# Shaping a nanobody against an HSP90-like ATPase domain

The target is a histidine kinase/HSP90-like ATPase domain-containing protein from a Thermoleophilaceae bacterium: MPPDARPEARREASPSVALEVPAGAEFEPLVRLVLGGVGARAEMALEDLDDLQLAVERLLAEAASDGRTRLTCDVRPGSVRTRVGPLRADVIATALQGDEPPPEELGLRRVLETVVDSFGVEPDADRVDDNVVVVLEKRVRDA

The starting binder is a nanobody: QVQLQESGGGLVQAGGSLRLSCAASGNIKHVLVMGWYRQAPGKEREFVAAIYSDGDTEYADSVKGRFTISRDNAKNTVYLQMNSLKPEDTAVYYCASNLITYWGQGTQVTVSS

The two are predicted to dock like this:
């Protein structure tokens, strides 16, 4: 007579894909290729994959920190959750916390709000004061 | 453009309970994560708990098993249920949207022995 005889819980592996490359524009095609593979695995519509790629490219272009770029993608039921970092904390804070950018600048917050379903900011484990990680959530709609 | 309004702080005896609330308004439909930090006098602000839009939660080790974070999507409100309170939990508790992007003004929690 087990006092807690819960039914066997459903078990699903949530695959994770990670990429770490030197920072720099020369590695953007590899980042794009990896995101393409993740999108195919998640059965993302092409326009949703393009949106995710734009979000990642804007984050790296505007706020990538020195050294290395790390990307992780978790394919989840109904969504892809992507973490991008290390990103410069001051740039991300200004873009996401402050008033809208000056009129002559393209706003990072507006891009993210347009192309992904939601996003958040996590502290970077290695350089807590200097860097952050942005987490993006993009839904995968059923066909 | 996110406004966060905390409530529920106060004075409570050790072993007691409080429930903090954080109502979010403004441009909130893209917020993936909300949570709580706290700051005791003379100490740095520390993470307490977070809840993601899919229900995933994270807790600081010092509060696991005593605090529960939850979310009411209809009210756009996040709650922190604090049980078995100790004097060391005395702090100003801050609600945060996207963890470090938007902050509330804080609510004082004081736990007396």

The site centres on a target strand running from Asp117 to Pro123. Nearby strands supply Arg76, Arg81, Val135 and Glu137, and helices supply Leu96, Gln97, Arg109 and Glu113. The nanobody approaches with its three binding loops, CDR1, CDR2 and CDR3.

Numbering is sequential along each chain, without an antibody scheme. Every structure here is model-generated, and every binding effect is predicted from those structures rather than measured. Each design modifies the running best, initially the starting nanobody.

## The central strand and its charged neighbours

Does the binder gain or lose from tyrosine in place of Leu32, glutamine in place of both Asp54 and Asp56, and serine in place of Tyr102?

It loses heavily in the prediction, and no reliable pose emerges. Leu32 in CDR1 packs against the target's Ser118, Phe119, Val135 and Glu137. The CDR2 aspartates form salt bridges with target Arg76 and Arg81, which neutral glutamine cannot do. Tyr102 in CDR3 hydrogen-bonds to target Arg109 and the Leu96 backbone. Any of these substitutions could be responsible.

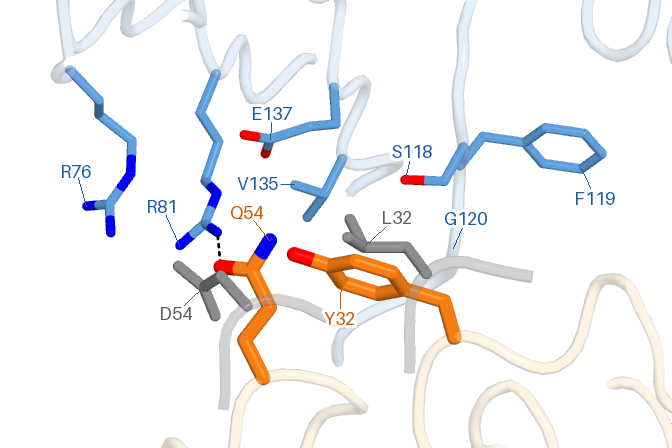
Tyrosine replaces Leu32 and glutamine replaces Asp54 near target Arg76, Arg81 and Phe119, with old side chains gray, new ones orange and target residues blue. Only one of the repeated predictions is pictured each time, with dashes for its possible hydrogen bonds; the description keeps to bonds found in a majority of the models.

What verdict would you give isoleucine in place of Asn98?

Strongly unfavourable; predicted binding drops and the pose becomes uncertain. Asn98 in CDR3 hydrogen-bonds to the backbone of target Phe119 and rests on Gly120. A branched, nonpolar side chain probably fits poorly so close to the strand.

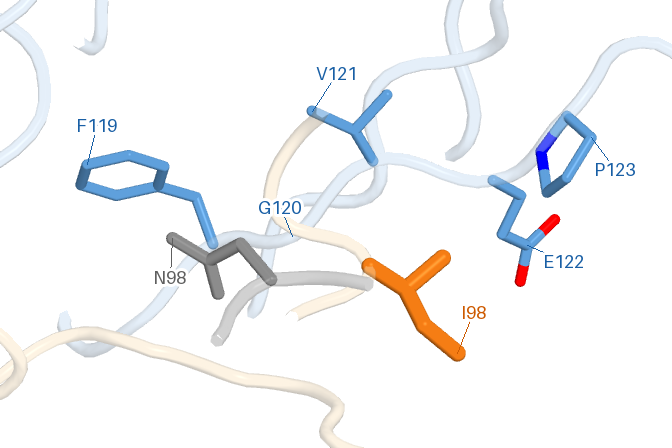
Isoleucine replaces Asn98 beside target Phe119, Gly120 and Val121.

Where would binding move with histidine in place of Asn27, leucine in place of both Val31 and Asn98, and tryptophan in place of Asp56?

Far downward, the prediction says, with no dependable pose. Val31 only grazes the target, but Asn27's hydrogen bond to target Glu113, Asp56's salt bridges and Asn98's strand contact are all disturbed together.

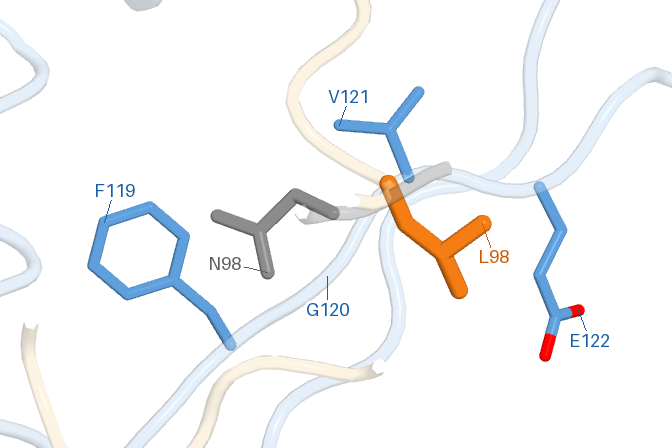
Leucine replaces Asn98 near target Phe119 and Gly120, with the variant laid onto the earlier pose.

Does isoleucine in place of Tyr52 help or harm?

It harms predicted binding severely, leaving the placement unresolved. Tyr52 in CDR2 hydrogen-bonds to the target's Glu122, and isoleucine has neither its reach nor its hydroxyl.

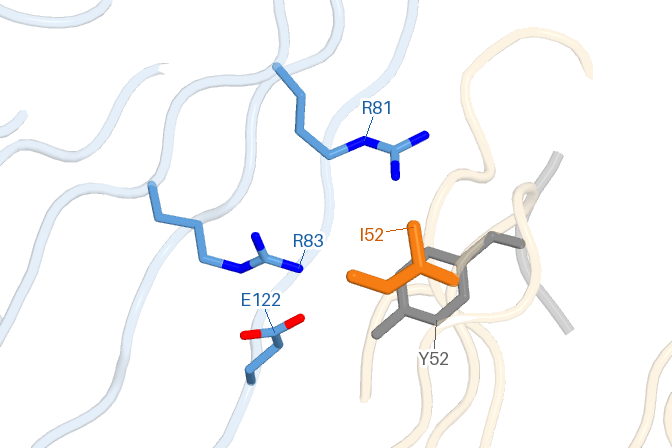
Isoleucine replaces Tyr52 near target Arg81, Arg83 and Glu122.

How would you judge aspartate in place of Tyr52?

Very unfavourable; computed binding falls and no convincing pose forms. Aspartate is polar but short, and may repel target Glu122. Both replacements suggest a need for a long hydrogen-bond donor.

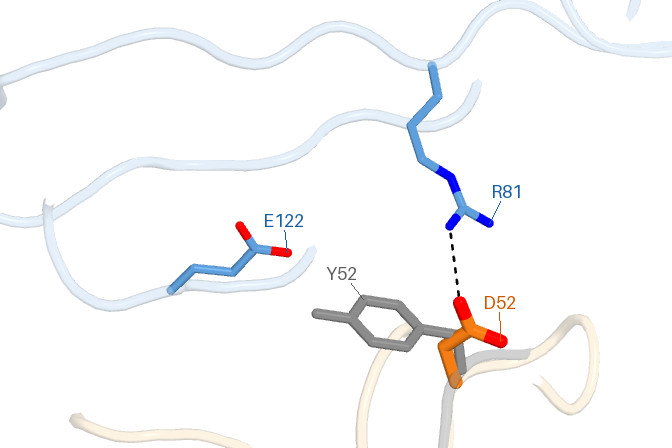
Aspartate replaces Tyr52 near target Arg81 and Glu122.

## CDR3 between strand and helix

Suppose the running best acquires serine in place of Asn27, glycine in place of Ser53, phenylalanine in place of Leu99 and valine in place of Thr101. Which way does binding go?

Downward, by prediction, and the pose is doubtful. Ser53 and Leu99 make only slight contact, Asn27 bonds to target Glu113, and Thr101 lies against target Leu96 and Gln97. The individual effects cannot be separated.

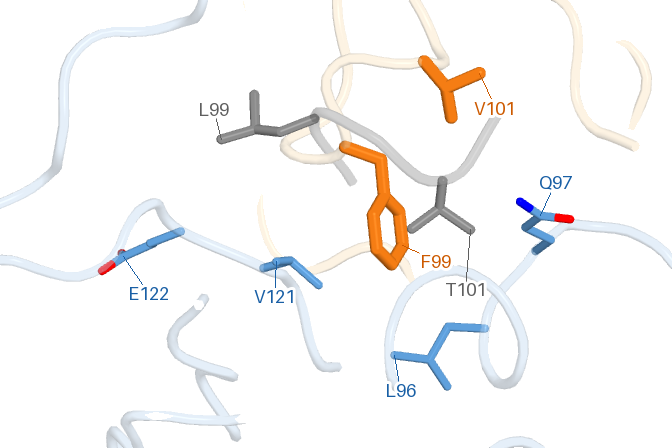
Phenylalanine replaces Leu99 and valine replaces Thr101 near target Leu96, Gln97, Val121 and Glu122.

Is the binder helped or harmed by arginine in place of Val33, leucine in place of Asn98, isoleucine in place of Thr101 and valine in place of Tyr102?

Harmed greatly in the prediction, without a trustworthy pose. Long, charged arginine replaces a CDR1 residue that just brushes target Gly120, while positions 98 and 102 lose their hydrogen-bonding side chains. Crowding and lost bonds could both contribute.

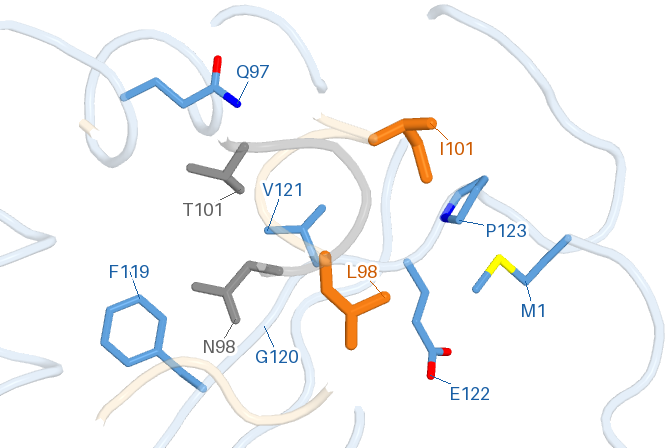
Leucine replaces Asn98 and isoleucine replaces Thr101 near target Gln97, Phe119 and Val121.

What is your verdict on valine in place of Thr101 alone?

Favourable; predicted binding rises, and this becomes the running best. Valine keeps the packing on target Leu96 and the backbone hydrogen bond to Gln97. Trading a hydroxyl for a methyl plausibly suits the nonpolar leucine. The gain comes although positions 101 and 102 stop packing on Gln97 and Asn27 loses its bond to target Glu113.

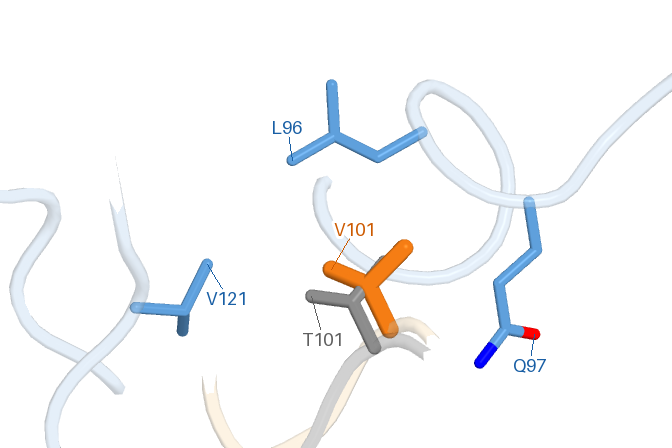
Valine replaces Thr101 beside target Leu96, Gln97 and Val121.

With Val101 carried forward, where would glycine in place of Ile100 take binding?

Steeply downward in the model, with no settled pose. Ile100 packs on target Val121, and its backbone bonds to Gln97. Glycine removes the hydrophobic side chain and may loosen the loop.

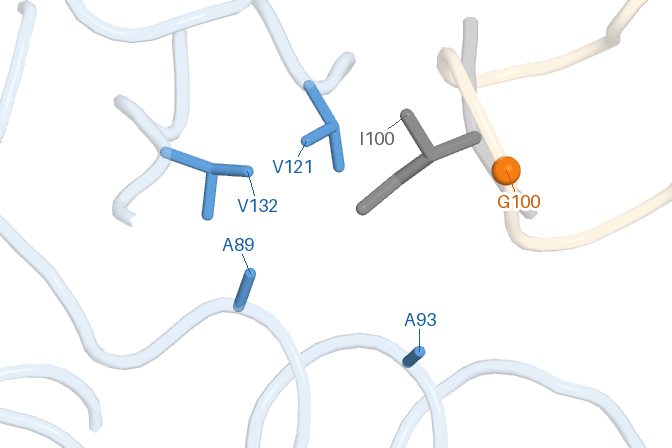
Glycine replaces Ile100 near target Ala93, Val121 and Val132.

Does it help or harm to put proline in place of Leu32, serine in place of Asn98, alanine in place of Leu99 and valine in place of Ile100?

It harms predicted binding badly, and no credible pose results. Leu32 pairs backbone to backbone with target Phe119, and proline lacks the amide hydrogen such pairing can use. The other substitutions shrink side chains lying along target Gly120 to Glu122, so the cause is unclear.

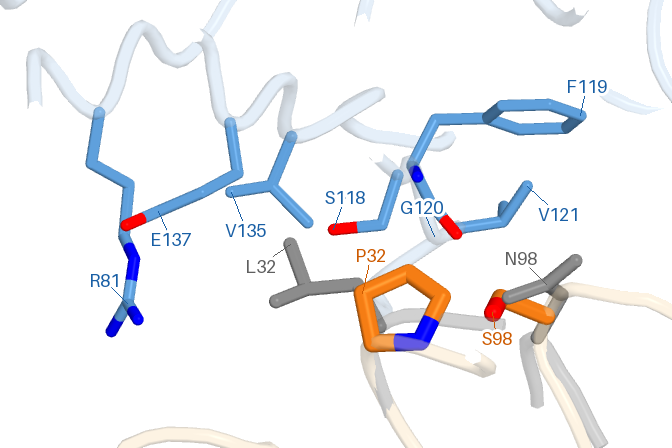
Proline replaces Leu32 and serine replaces Asn98 along target Ser118 to Val121, with the variant laid onto the earlier pose.

How would you rate serine in place of Lys29, phenylalanine in place of Val33, glutamate in place of Asn98 and tyrosine in place of Val101?

Highly unfavourable; predicted binding falls and the placement is unreliable. Lys29 scarcely meets target Asp117. The others enlarge residues packed on target Gly120 or Leu96, perhaps beyond the available room.

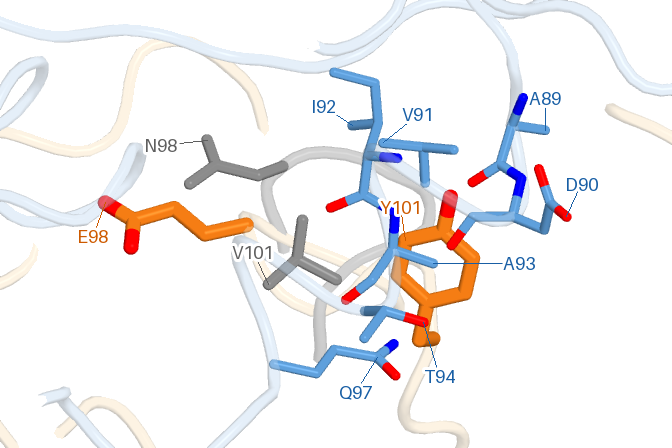
Tyrosine replaces Val101 and glutamate replaces Asn98, shown with target Ala93, Thr94 and Gln97 and the variant laid onto the earlier pose.

## The arginine pair and the strand edge

If the running best takes asparagine in place of Asp56, which way does binding move?

Sharply downward, as predicted, with no firm pose. Asparagine keeps the size but loses the charge, suggesting that the salt bridges to target Arg76 and Arg81 are what matter.

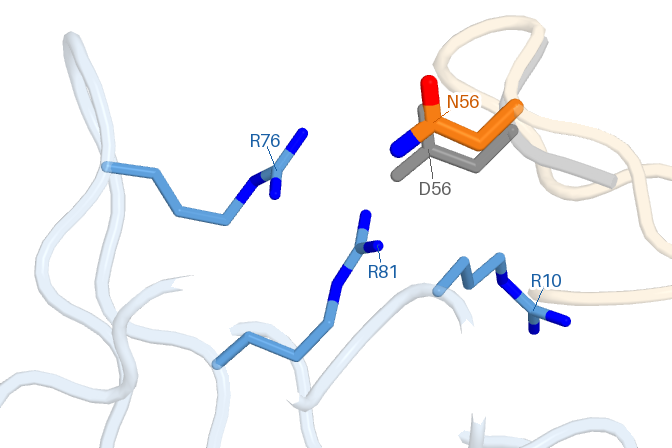
Asparagine replaces Asp56 near target Arg10, Arg76 and Arg81.

Is aspartate in place of Asn98 a help or a harm?

A harm, in the prediction. Both pack on target Gly120. Binder Asn27 regains its bond to target Glu113, and binder His30 switches a hydrogen bond from the backbone of Asp117 to that of Glu113. These shifts do not explain the loss, though a charge against the strand may be costly.

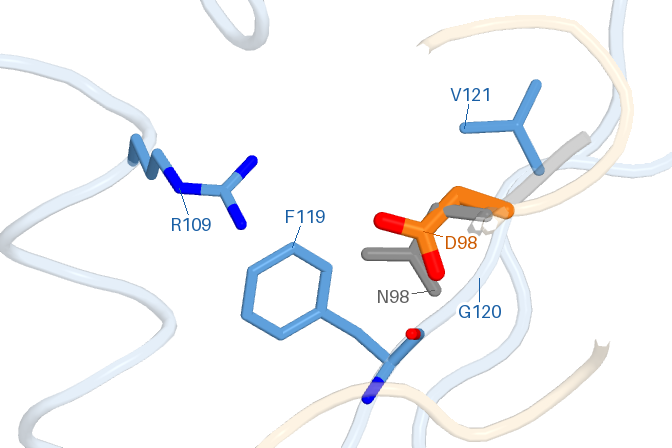
Aspartate replaces Asn98 near target Arg109, Phe119 and Gly120.

What verdict does isoleucine in place of Val31 earn?

Favourable; predicted binding improves, giving a new running best. Either residue only skims target Ser118 and Phe119, so direct contact explains little. Asn27's bond to target Glu113 returns, perhaps because CDR1 settles differently.

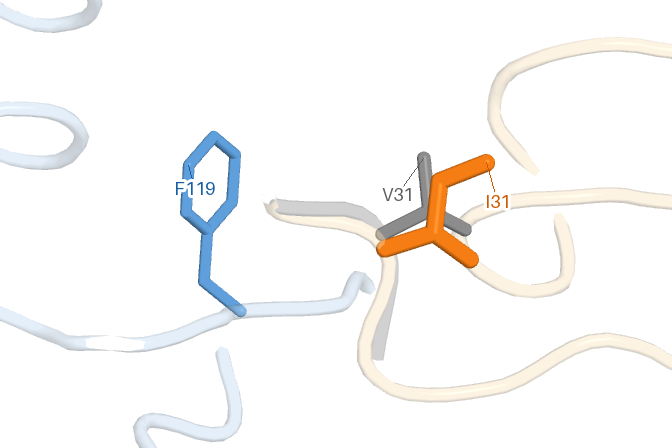
Isoleucine replaces Val31 near target Phe119.

With Ile31 and Val101 retained, where would leucine in place of Ile100 send binding?

Downward, the model predicts. Ile100 now packs on target Val121 and Pro123 and pairs with the Val121 backbone. Leucine keeps the Val121 packing but loses the rest, its backbone bonding to target Gln97 instead. In this setting it seems to sit less well along the strand.

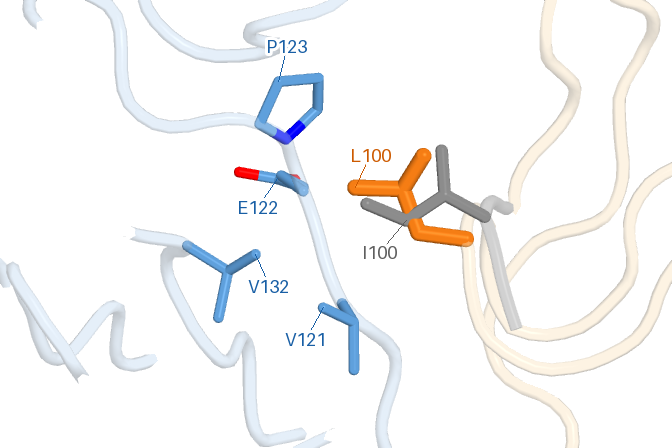
Leucine replaces Ile100 near target Val121, Pro123 and Val132.

Does the binder benefit or suffer from threonine in place of Ile28, isoleucine in place of Val33, serine in place of Met34 and leucine in place of Ile100?

It benefits in the prediction, and all four enter the running best. Ile33 packs on target Gly120 and Glu122, where valine hardly reached Gly120. Leu100 lacks isoleucine's backbone bond but covers target Val121 through Pro123, and Asn98 adds packing on target Phe119. Positions 28 and 34 have no lasting target contact before or after. Since leucine alone is unfavourable, the gain seems to need its companions, though none can be singled out.

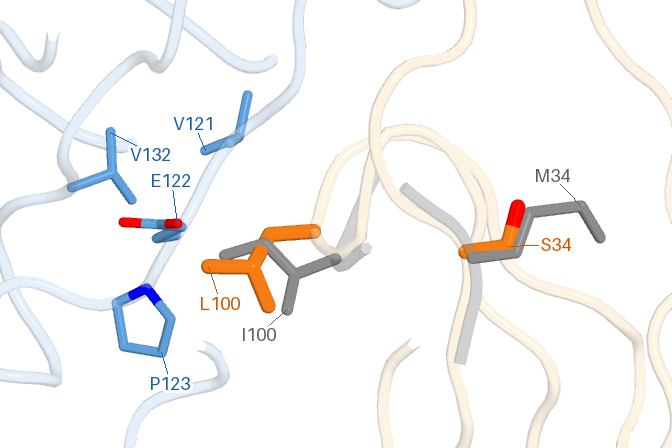
Leucine replaces Ile100 and serine replaces Met34, shown with target Val121, Glu122, Pro123 and Val132.

## The target's N-terminal loop

How would you assess aspartate in place of Glu58?

Neutral; predicted binding is about flat, and the running best stands. The shorter CDR2 residue loses its packing on target Pro7, and binder Glu44 comes near the like-charged target Asp129. Neither appears to matter much.

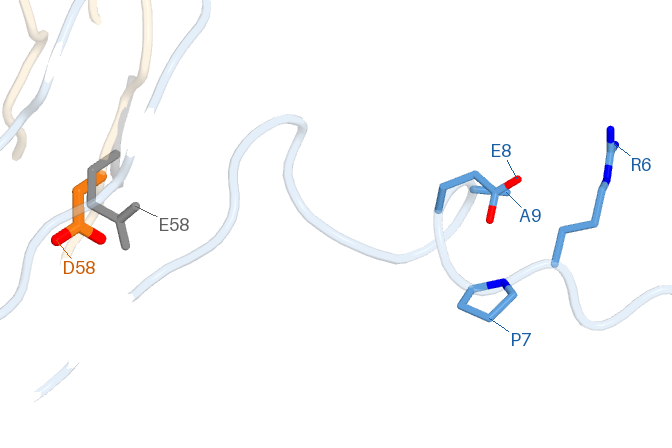
Aspartate replaces Glu58 near target Arg6, Pro7 and Glu8.

## What the target wants

The best design overall carries Thr28, Ile31, Ile33, Ser34, Leu100 and Val101: QVQLQESGGGLVQAGGSLRLSCAASGNTKHILISGWYRQAPGKEREFVAAIYSDGDTEYADSVKGRFTISRDNAKNTVYLQMNSLKPEDTAVYYCASNLLVYWGQGTQVTVSS

It is predicted to bind far better than the start, with moderate confidence in the modelled interface.

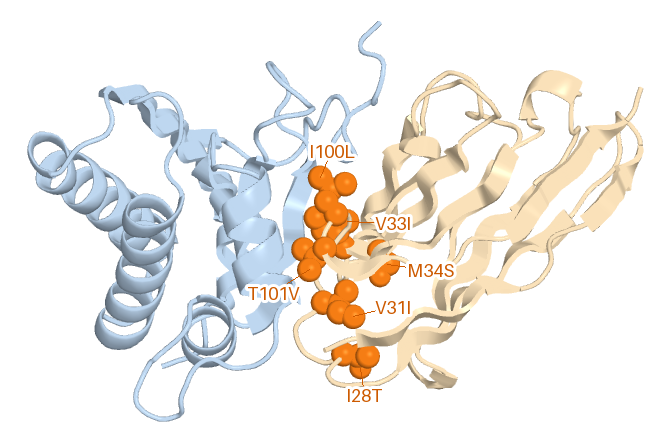
The final complex shows the target in pale blue, the binder in pale orange and side chains that differ from the start as orange spheres.

The predictions favour a binder that follows the target's central strand. Binder His30 and Leu32 pair with the Phe119 backbone, and Asn98 with that of Val121. Medium-sized hydrophobic residues suit positions 31 to 33, 100 and 101, with Val101 against the target's helical Leu96. The choice between isoleucine and leucine at 100 depends on the other substitutions.

On the polar side, they favour tyrosine at 52 for target Glu122, neutral asparagine at 98, and aspartate at 56 for the target's arginines. Asp54 also forms salt bridges there, but is never tested alone.

They disfavour neutralising Asp56, shortening Tyr52, stripping the side chain from position 100, and placing a branched hydrophobic residue or a negative charge at 98. Proline at 32 and bulky residues at 33 or 101 are also suspect, though that evidence comes only from combined substitutions.